Client: This site has a cysteine on a strand that a binder can pair with, backbone to backbone. The target is AmmeMemoRadiSam system protein A from Spartinivicinus, possibly just one domain of it.

Target sequence: MPSAELTLDDQHTLLKLARQVITAGCQKQALPEVNPAEYSSDLQETRSAFVTLTKQHLLRGCIGSLNPTRPLVLEVSHNAHASAFEDYRFPNLDSSELNQVKIEISILSPHQLINFIDEASLINQLKPFQDGVILQYKQHRGTFLPQVWEKLPKPTDFFQQLKQKANLPPDFWSEQIKCYTYQVFAFHEN

Starting minibinder: MKNWEVEIEEEEKKNGKVKLYAKVYDKDDPDKEPKYTFTVIADKSDPNRIEDAKEMALLLASQQ

Here is the predicted structure of the unmutated complex.
Amino acid sequence: MPSAELTLDDQHTLLKLARQVITAGCQKQALPEVNPAEYSSDLQETRSAFVTLTKQHLLRGCIGSLNPTRPLVLEVSHNAHASAFEDYRFPNLDSSELNQVKIEISILSPHQLINFIDEASLINQLKPFQDGVILQYKQHRGTFLPQVWEKLPKPTDFFQQLKQKANLPPDFWSEQIKCYTYQVFAFHEN
Amino acid sequence: MKNWEVEIEEEEKKNGKVKLYAKVYDKDDPDKEPKYTFTVIADKSDPNRIEDAKEMALLLASQQ
Repeated sequence: MPSAELTLDDQHTLLKLARQVITAGCQKQALPEVNPAEYSSDLQETRSAFVTLTKQHLLRGCIGSLNPTRPLVLEVSHNAHASAFEDYRFPNLDSSELNQVKIEISILSPHQLINFIDEASLINQLKPFQDGVILQYKQHRGTFLPQVWEKLPKPTDFFQQLKQKANLPPDFWSEQIKCYTYQVFAFHEN
Repeated sequence: MKNWEVEIEEEEKKNGKVKLYAKVYDKDDPDKEPKYTFTVIADKSDPNRIEDAKEMALLLASQQ
């Protein structure tokens, strides 16, 4: 399953849509109508996306969801609007700011199940500084985002701590463990 | 490795959701002013939401 970056055309489509949304919102006009079926299959998949607005290299707004329920194209449209107009920590985006604002979109790839024959083979498939990792065993669940590798660069340490986050002993192992990886990638206007 | 820490302020939202306002600080900055602020939407029922939002905020900050 290709869980890597979107095609350049899909990236452009999402950035253009986000720009259209914040522009319409600033002008108090109807937001673009988004029908996921009119977009590529990758843009129809449910995925987490964060829309970040910067102004002169300073953060101007950013919102996204850890638990998305919408197709990616709808998630981007919604979060573009929310980053500009639904965060009390920032003033609503004004039309005079539109030419100074740059849009960045950060996307979590679909989760991919690791196939393993033992614990070592699972751990050897983890890619430090790239993979987010989800561990599930019965009611135990833990997730590390890729940034955690900064603190835990050794895969064995990483996996032991992930077990503890899932409320499992650090030396726990069962062949019934399910483990998923994903990546986060970002693209921006210009 | 950046020497950052994250503080979370949680606000209830509709339909079992919460807004997690993640403020990223440089531990070495004596002014204690956030370098970045991100908003992370999560399920209120997700017991990992605070830690996951902190990790997301650090990742987003590293992309700036």

Consultant: The structures and outcomes we discuss are all computed, never measured. That cysteine is the target's C62. The binder's third strand hydrogen-bonds to it and to G64 and L66, while the binder's helix covers the target's F50, L108 and L145. Each variant is compared with the baseline, the best design so far.

Client: What does I41H do in the binder's third strand?

Consultant: It is predicted to be damaging. Histidine keeps the backbone bonds but loses isoleucine's side-chain contacts with the target's I63 and G64, suggesting that this spot prefers a nonpolar group.

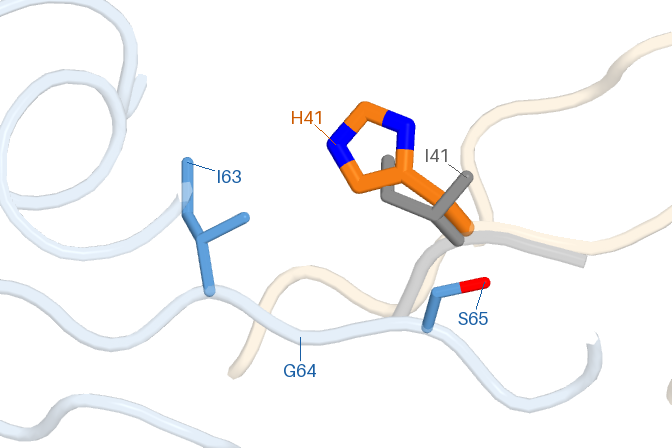
I41H near target I63, G64 and S65, with the old side chain gray, the new one orange and target residues blue. In every panel, a dashed line is a polar contact in that particular model; the discussion ignores those that don't recur across predictions.

Client: And D46Y/E55Y, in a loop and the helix?

Consultant: The predicted effect is strongly negative, with no reliable placement of the binder. Binder D46 only grazes the target's N67, but E55 forms a salt bridge with its K165. Tyrosine cannot replace that charge, which may contribute.

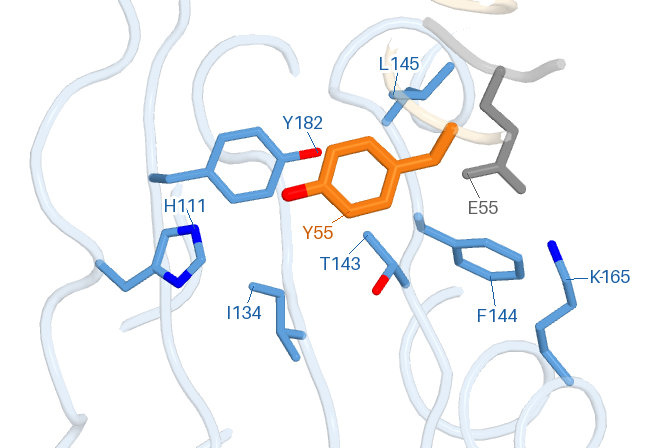
E55Y among target residues including T143, L145 and K165.

Client: How about E55D/L59Y, both in the helix?

Consultant: This is computed to be favorable and becomes the baseline. Aspartate keeps the bridge to the target's K165, though not the hydrogen bond to its L145 backbone. Tyrosine retains leucine's contact with the target's V184 and also reaches Q147. The broader ring may help, but the substitutions are not separated.

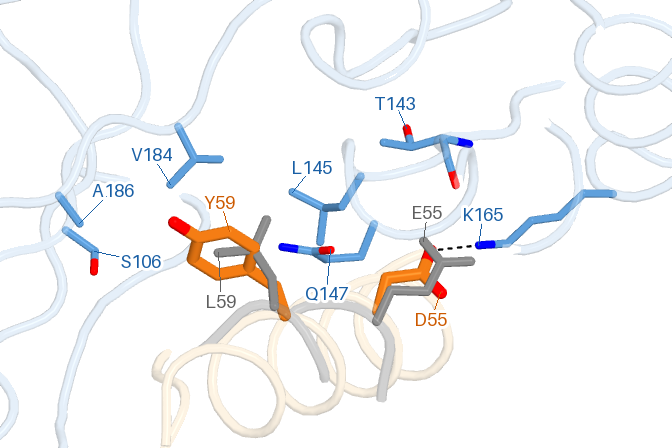
E55D/L59Y near target L145, Q147, K165 and V184.

Client: What about the neighboring L60I?

Consultant: It is predicted to be severely damaging. Isoleucine still meets the target's F50 and adds C62, while binder I41 loses a hydrogen bond to the target's S65. The contacts hardly explain so large a drop; branching near the backbone may suit this helix poorly.

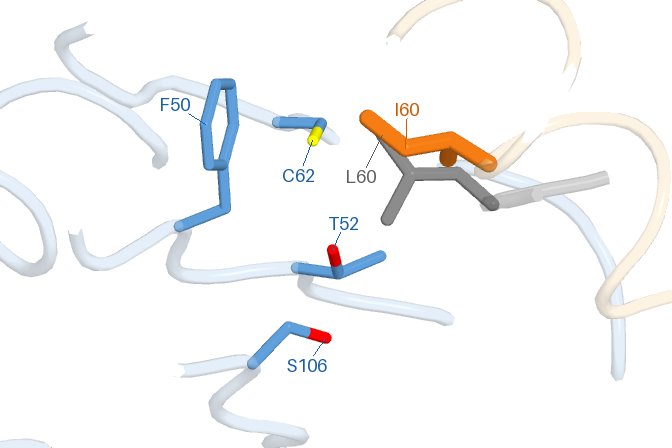
L60I near target F50, T52, C62 and S106.

Client: How does M1Y/V40L/M56H fare?

Consultant: The predicted effect is negative. At the binder's tip, tyrosine keeps the target's K151 but loses E150, and the strand's leucine keeps F50 and L66. In the helix, histidine trades the target's L108 for L66 and L145, placing a polar ring in a greasy patch, a possible cost.

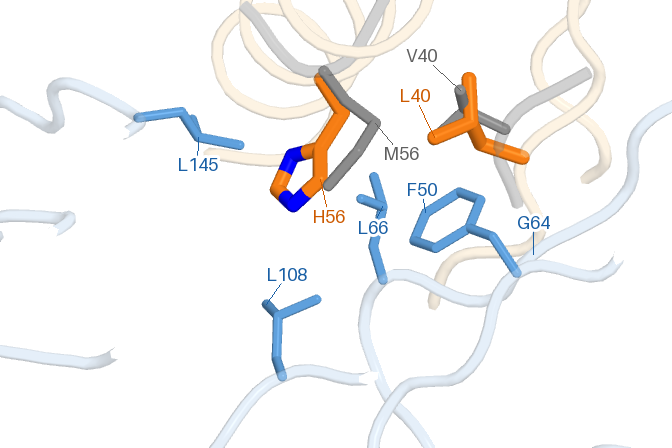
M56H and V40L near target F50, L66, L108 and L145.

Client: And K17M/T39L/I41L, in the strands?

Consultant: That is computed to be unfavorable. Methionine loses lysine's faint contact with the target's N67 and T69. Binder L41 keeps its backbone bonds, but L39, while reaching the target's D87 and Y88, loses its bond to C62. Weaker strand pairing is a plausible cause.

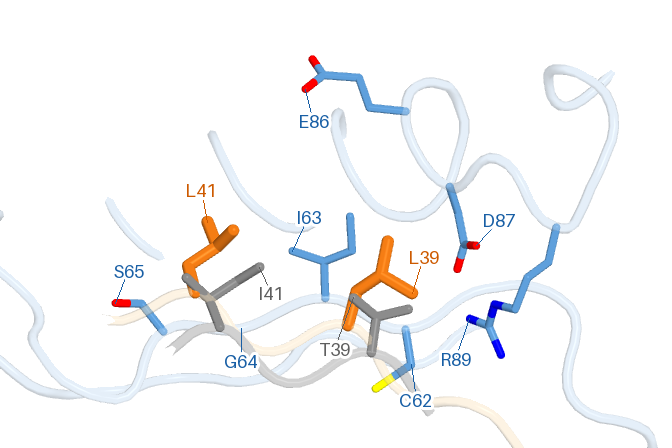
T39L/I41L near target C62, I63, G64, S65 and D87.

Client: What happens with D55F/S62A in the helix?

Consultant: The variant is predicted to be highly damaging. Phenylalanine rests against the target's T143, giving up L145 and the K165 salt bridge. Alanine removes only a glancing contact with the target's Q147, so the lost charge is the likelier cause.

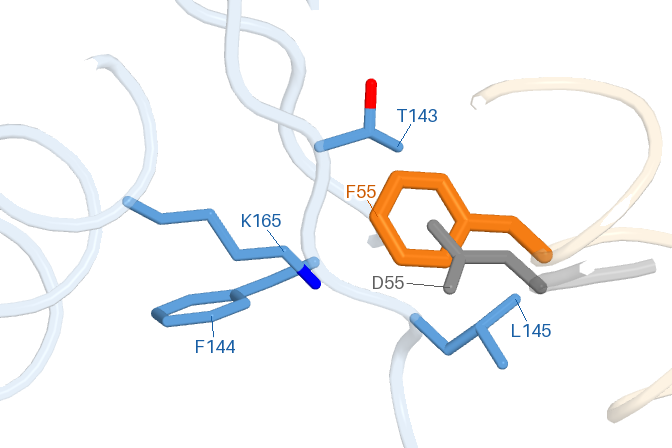
D55F near target T143, F144, L145 and K165.

Client: What of Y21F/R49L/L60M?

Consultant: It is computed to be very unfavorable, and the binder's position becomes uncertain. In the baseline, strand residue Y21 meets the target's Y88, while helix residues R49 and L60 meet its L66, faintly, and F50. Without a dependable structure, blame cannot be assigned.

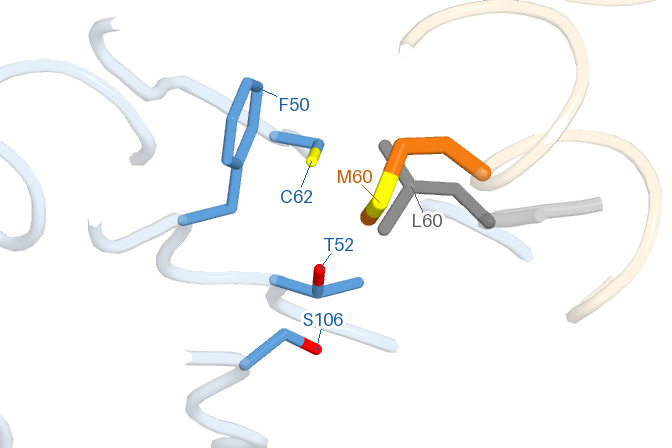
L60M near target F50, T52, C62 and S106.

Client: And E51M/M56I/Y59E, along the helix?

Consultant: The predicted effect is sharply negative. Binder position 51 is marginal before and after. Isoleucine keeps the target's F50 but loses L108, while glutamate trades Q147 for L145 and sets a charge against V184. Both could weaken the nonpolar core.

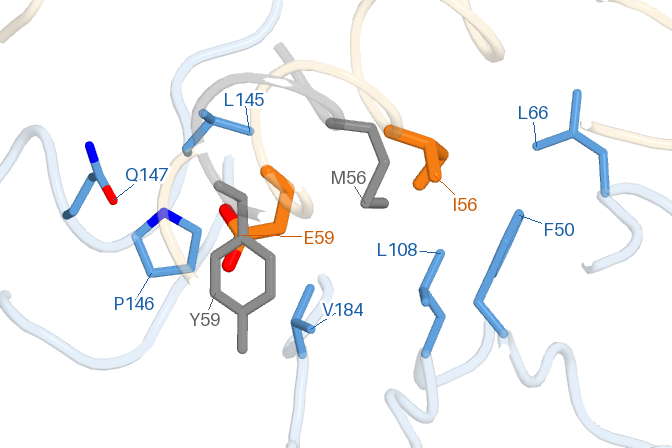
Y59E and M56I near target F50, L108, L145, Q147 and V184.

Client: What does Q63R do at the helix's end?

Consultant: It is predicted to be advantageous and is carried forward. Glutamine only brushes the target's E104, whereas the longer, positive arginine forms a salt bridge with it and touches A186. That charge pairing probably explains the gain.

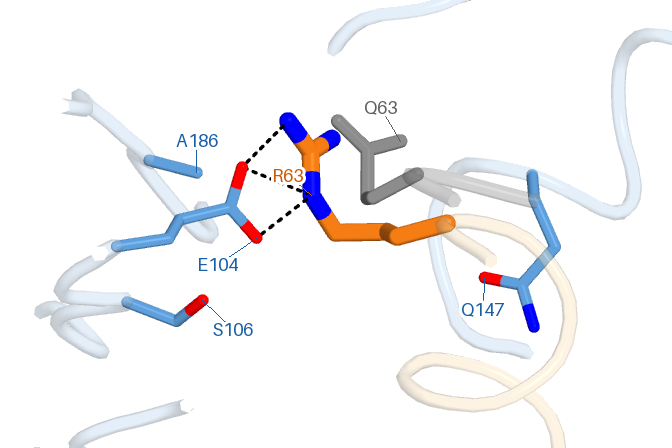
Q63R near target E104, S106, Q147 and A186.

Client: How about K17E/I41S/E51Y?

Consultant: This is computed to be strongly unfavorable. Binder E17 makes no steady contact, and Y51 leans on the target's K165. Serine keeps the backbone bonds to the target's G64 and L66 but loses one to S65 and covers less surface, perhaps leaving the strand poorly supported.

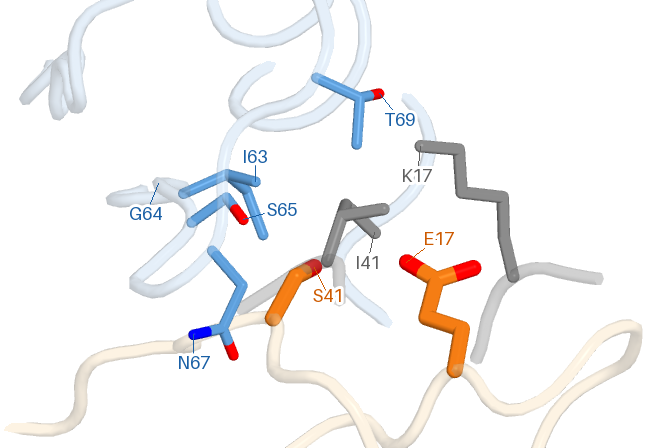
I41S and K17E near target I63, G64, S65, N67 and T69.

Client: And K23D/T37P/N48W?

Consultant: The predicted effect is positive, making this the baseline. In the second strand, aspartate replaces a barely engaged lysine and forms a salt bridge with the target's R89. In the third, proline gives up threonine's backbone bond to R89 but nestles against the target's L59, R89 and F90. Tryptophan meets the target's R141, as asparagine does. Better complementarity around R89 may be the reason, though no substitution is isolated.

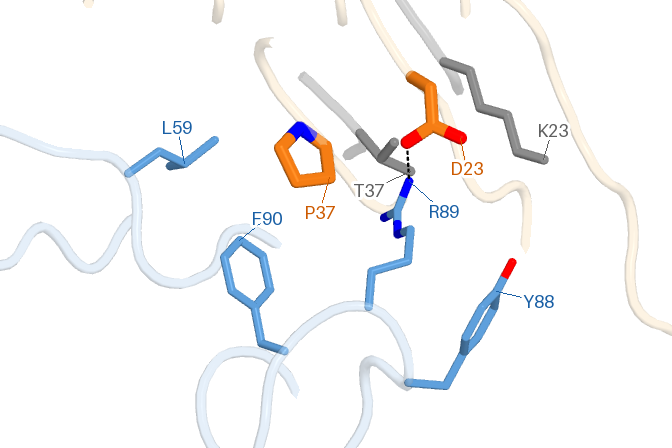
T37P and K23D near target L59, Y88, R89 and F90.

Client: What about V40N/D46N/W48E?

Consultant: It is predicted to be severely damaging. Binder N40 loses valine's contact with the target's L66, and neighboring I41 loses its backbone bond there. Binder N46 drops a hydrogen bond to the target's N67, although E48 gains one to G142. The strand's end seems to loosen.

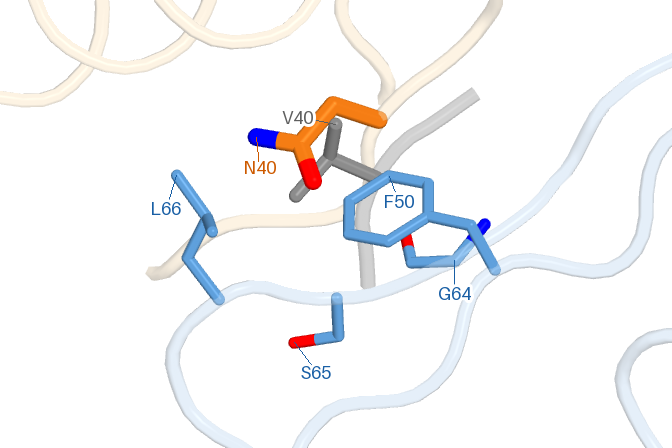
V40N near target F50, G64, S65 and L66.

Client: And Y36H/L58M?

Consultant: The predicted effect is heavily negative. In the strand, histidine gains a backbone bond to the target's R89 but loses tyrosine's contact with the target's L59, which binder P37 also leaves. Helix position 58 stays peripheral, so uncovering that leucine may matter more.

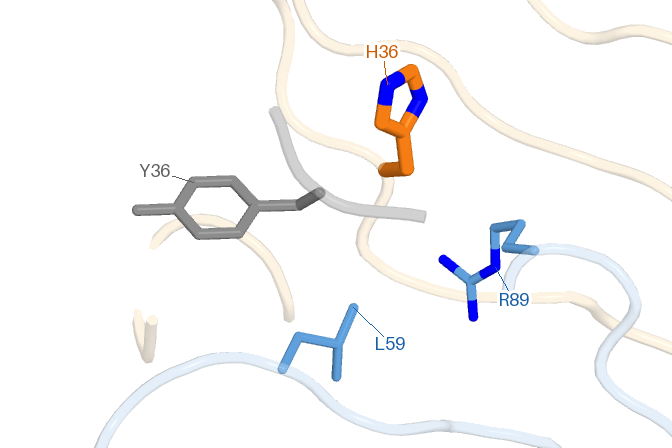
Y36H near target L59 and R89.

Client: How does Y21L/F38Y/D55E compare?

Consultant: It is predicted to be tolerated, and the baseline stays. Binder L21 and Y38 preserve their predecessors' contacts. Glutamate keeps the bridge to the target's K165 and adds contacts from T143 to L145, without net benefit. Either acid appears workable there.

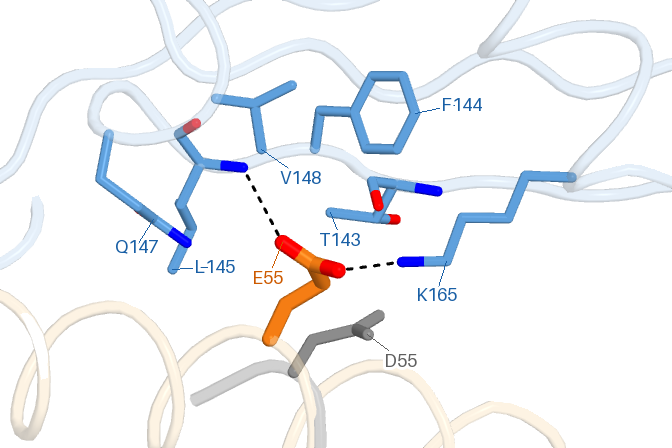
D55E near target T143, F144, L145 and K165.

Client: What about P37I/D55E/Y59L?

Consultant: That is computed to be unfavorable. The bridge to the target's K165 persists, but binder I37 loses the target's L59, and the helix's new leucine misses the target's P146 and Q147. Since D55E also appears in a tolerated variant, these losses are the likelier causes.

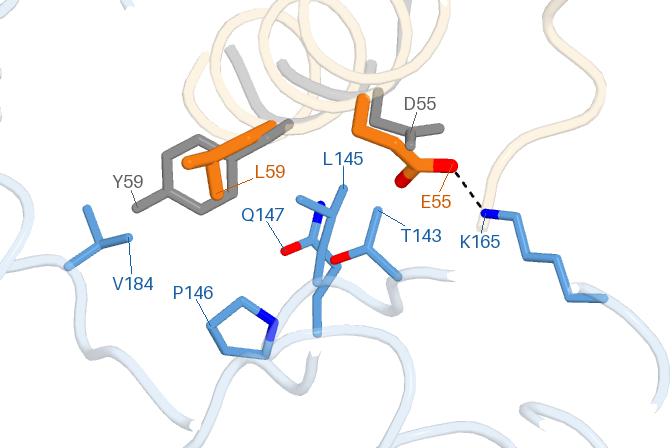
Y59L and D55E near target L145, P146, Q147, K165 and V184.

Client: And T39Y alone?

Consultant: It is predicted to be highly damaging. Tyrosine reaches the target's E86 but loses threonine's hydrogen bonds to D87 and R89, and the backbone bond to G64. The ring is probably too bulky for the strands to pair closely.

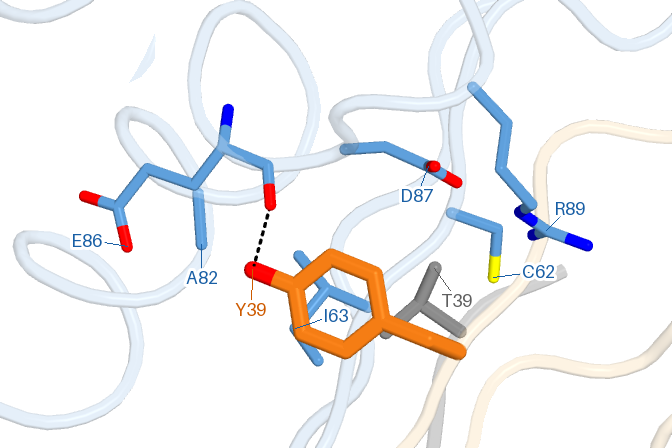
T39Y near target C62, I63, E86, D87 and R89.

Client: What does Y21E do in the second strand?

Consultant: The predicted effect is neutral, so it is not kept. Glutamate stays against the target's R89 but loses Y88, suggesting that an aromatic ring is dispensable here.

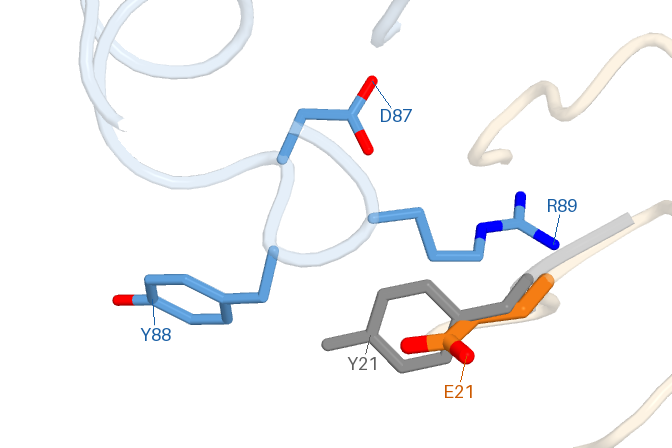
Y21E near target D87, Y88 and R89.

Client: Which design comes out best overall?

Consultant: The one carrying K23D/T37P/N48W/E55D/L59Y/Q63R. It is computed to be far more favorable than the start, with a confidently modelled interface.

Final sequence: MKNWEVEIEEEEKKNGKVKLYADVYDKDDPDKEPKYPFTVIADKSDPWRIEDAKDMALYLASRQ

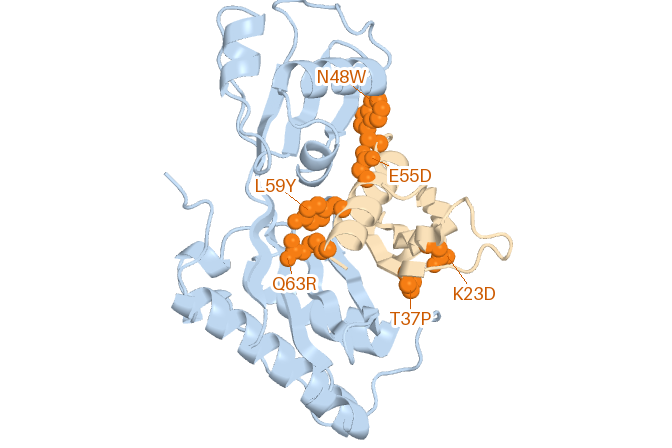
The final complex, with the target pale blue, the binder pale orange and side chains that differ from the start as orange spheres.

Client: So what does this target want from a binder?

Consultant: The predictions favor a strand paired with the target's C62, G64 and L66, carrying a compact threonine at binder position 39, valine at 40 and isoleucine at 41. They favor Y36 and P37 over the target's L59, and binder M56, L60 and Y59 across the largely nonpolar surface of F50, L108, L145 and V184. Around these they favor complementary charges: an acid at binder position 55 for the target's K165, arginine at 63 for E104 and, less certainly, aspartate at 23 for R89. Binder position 21 seems permissive.

They disfavor bulk at binder position 39, histidine at 41 and even the conservative L60I. From combined variants only, they also argue against aromatics at 55 and polar side chains at 40, 56 or 59.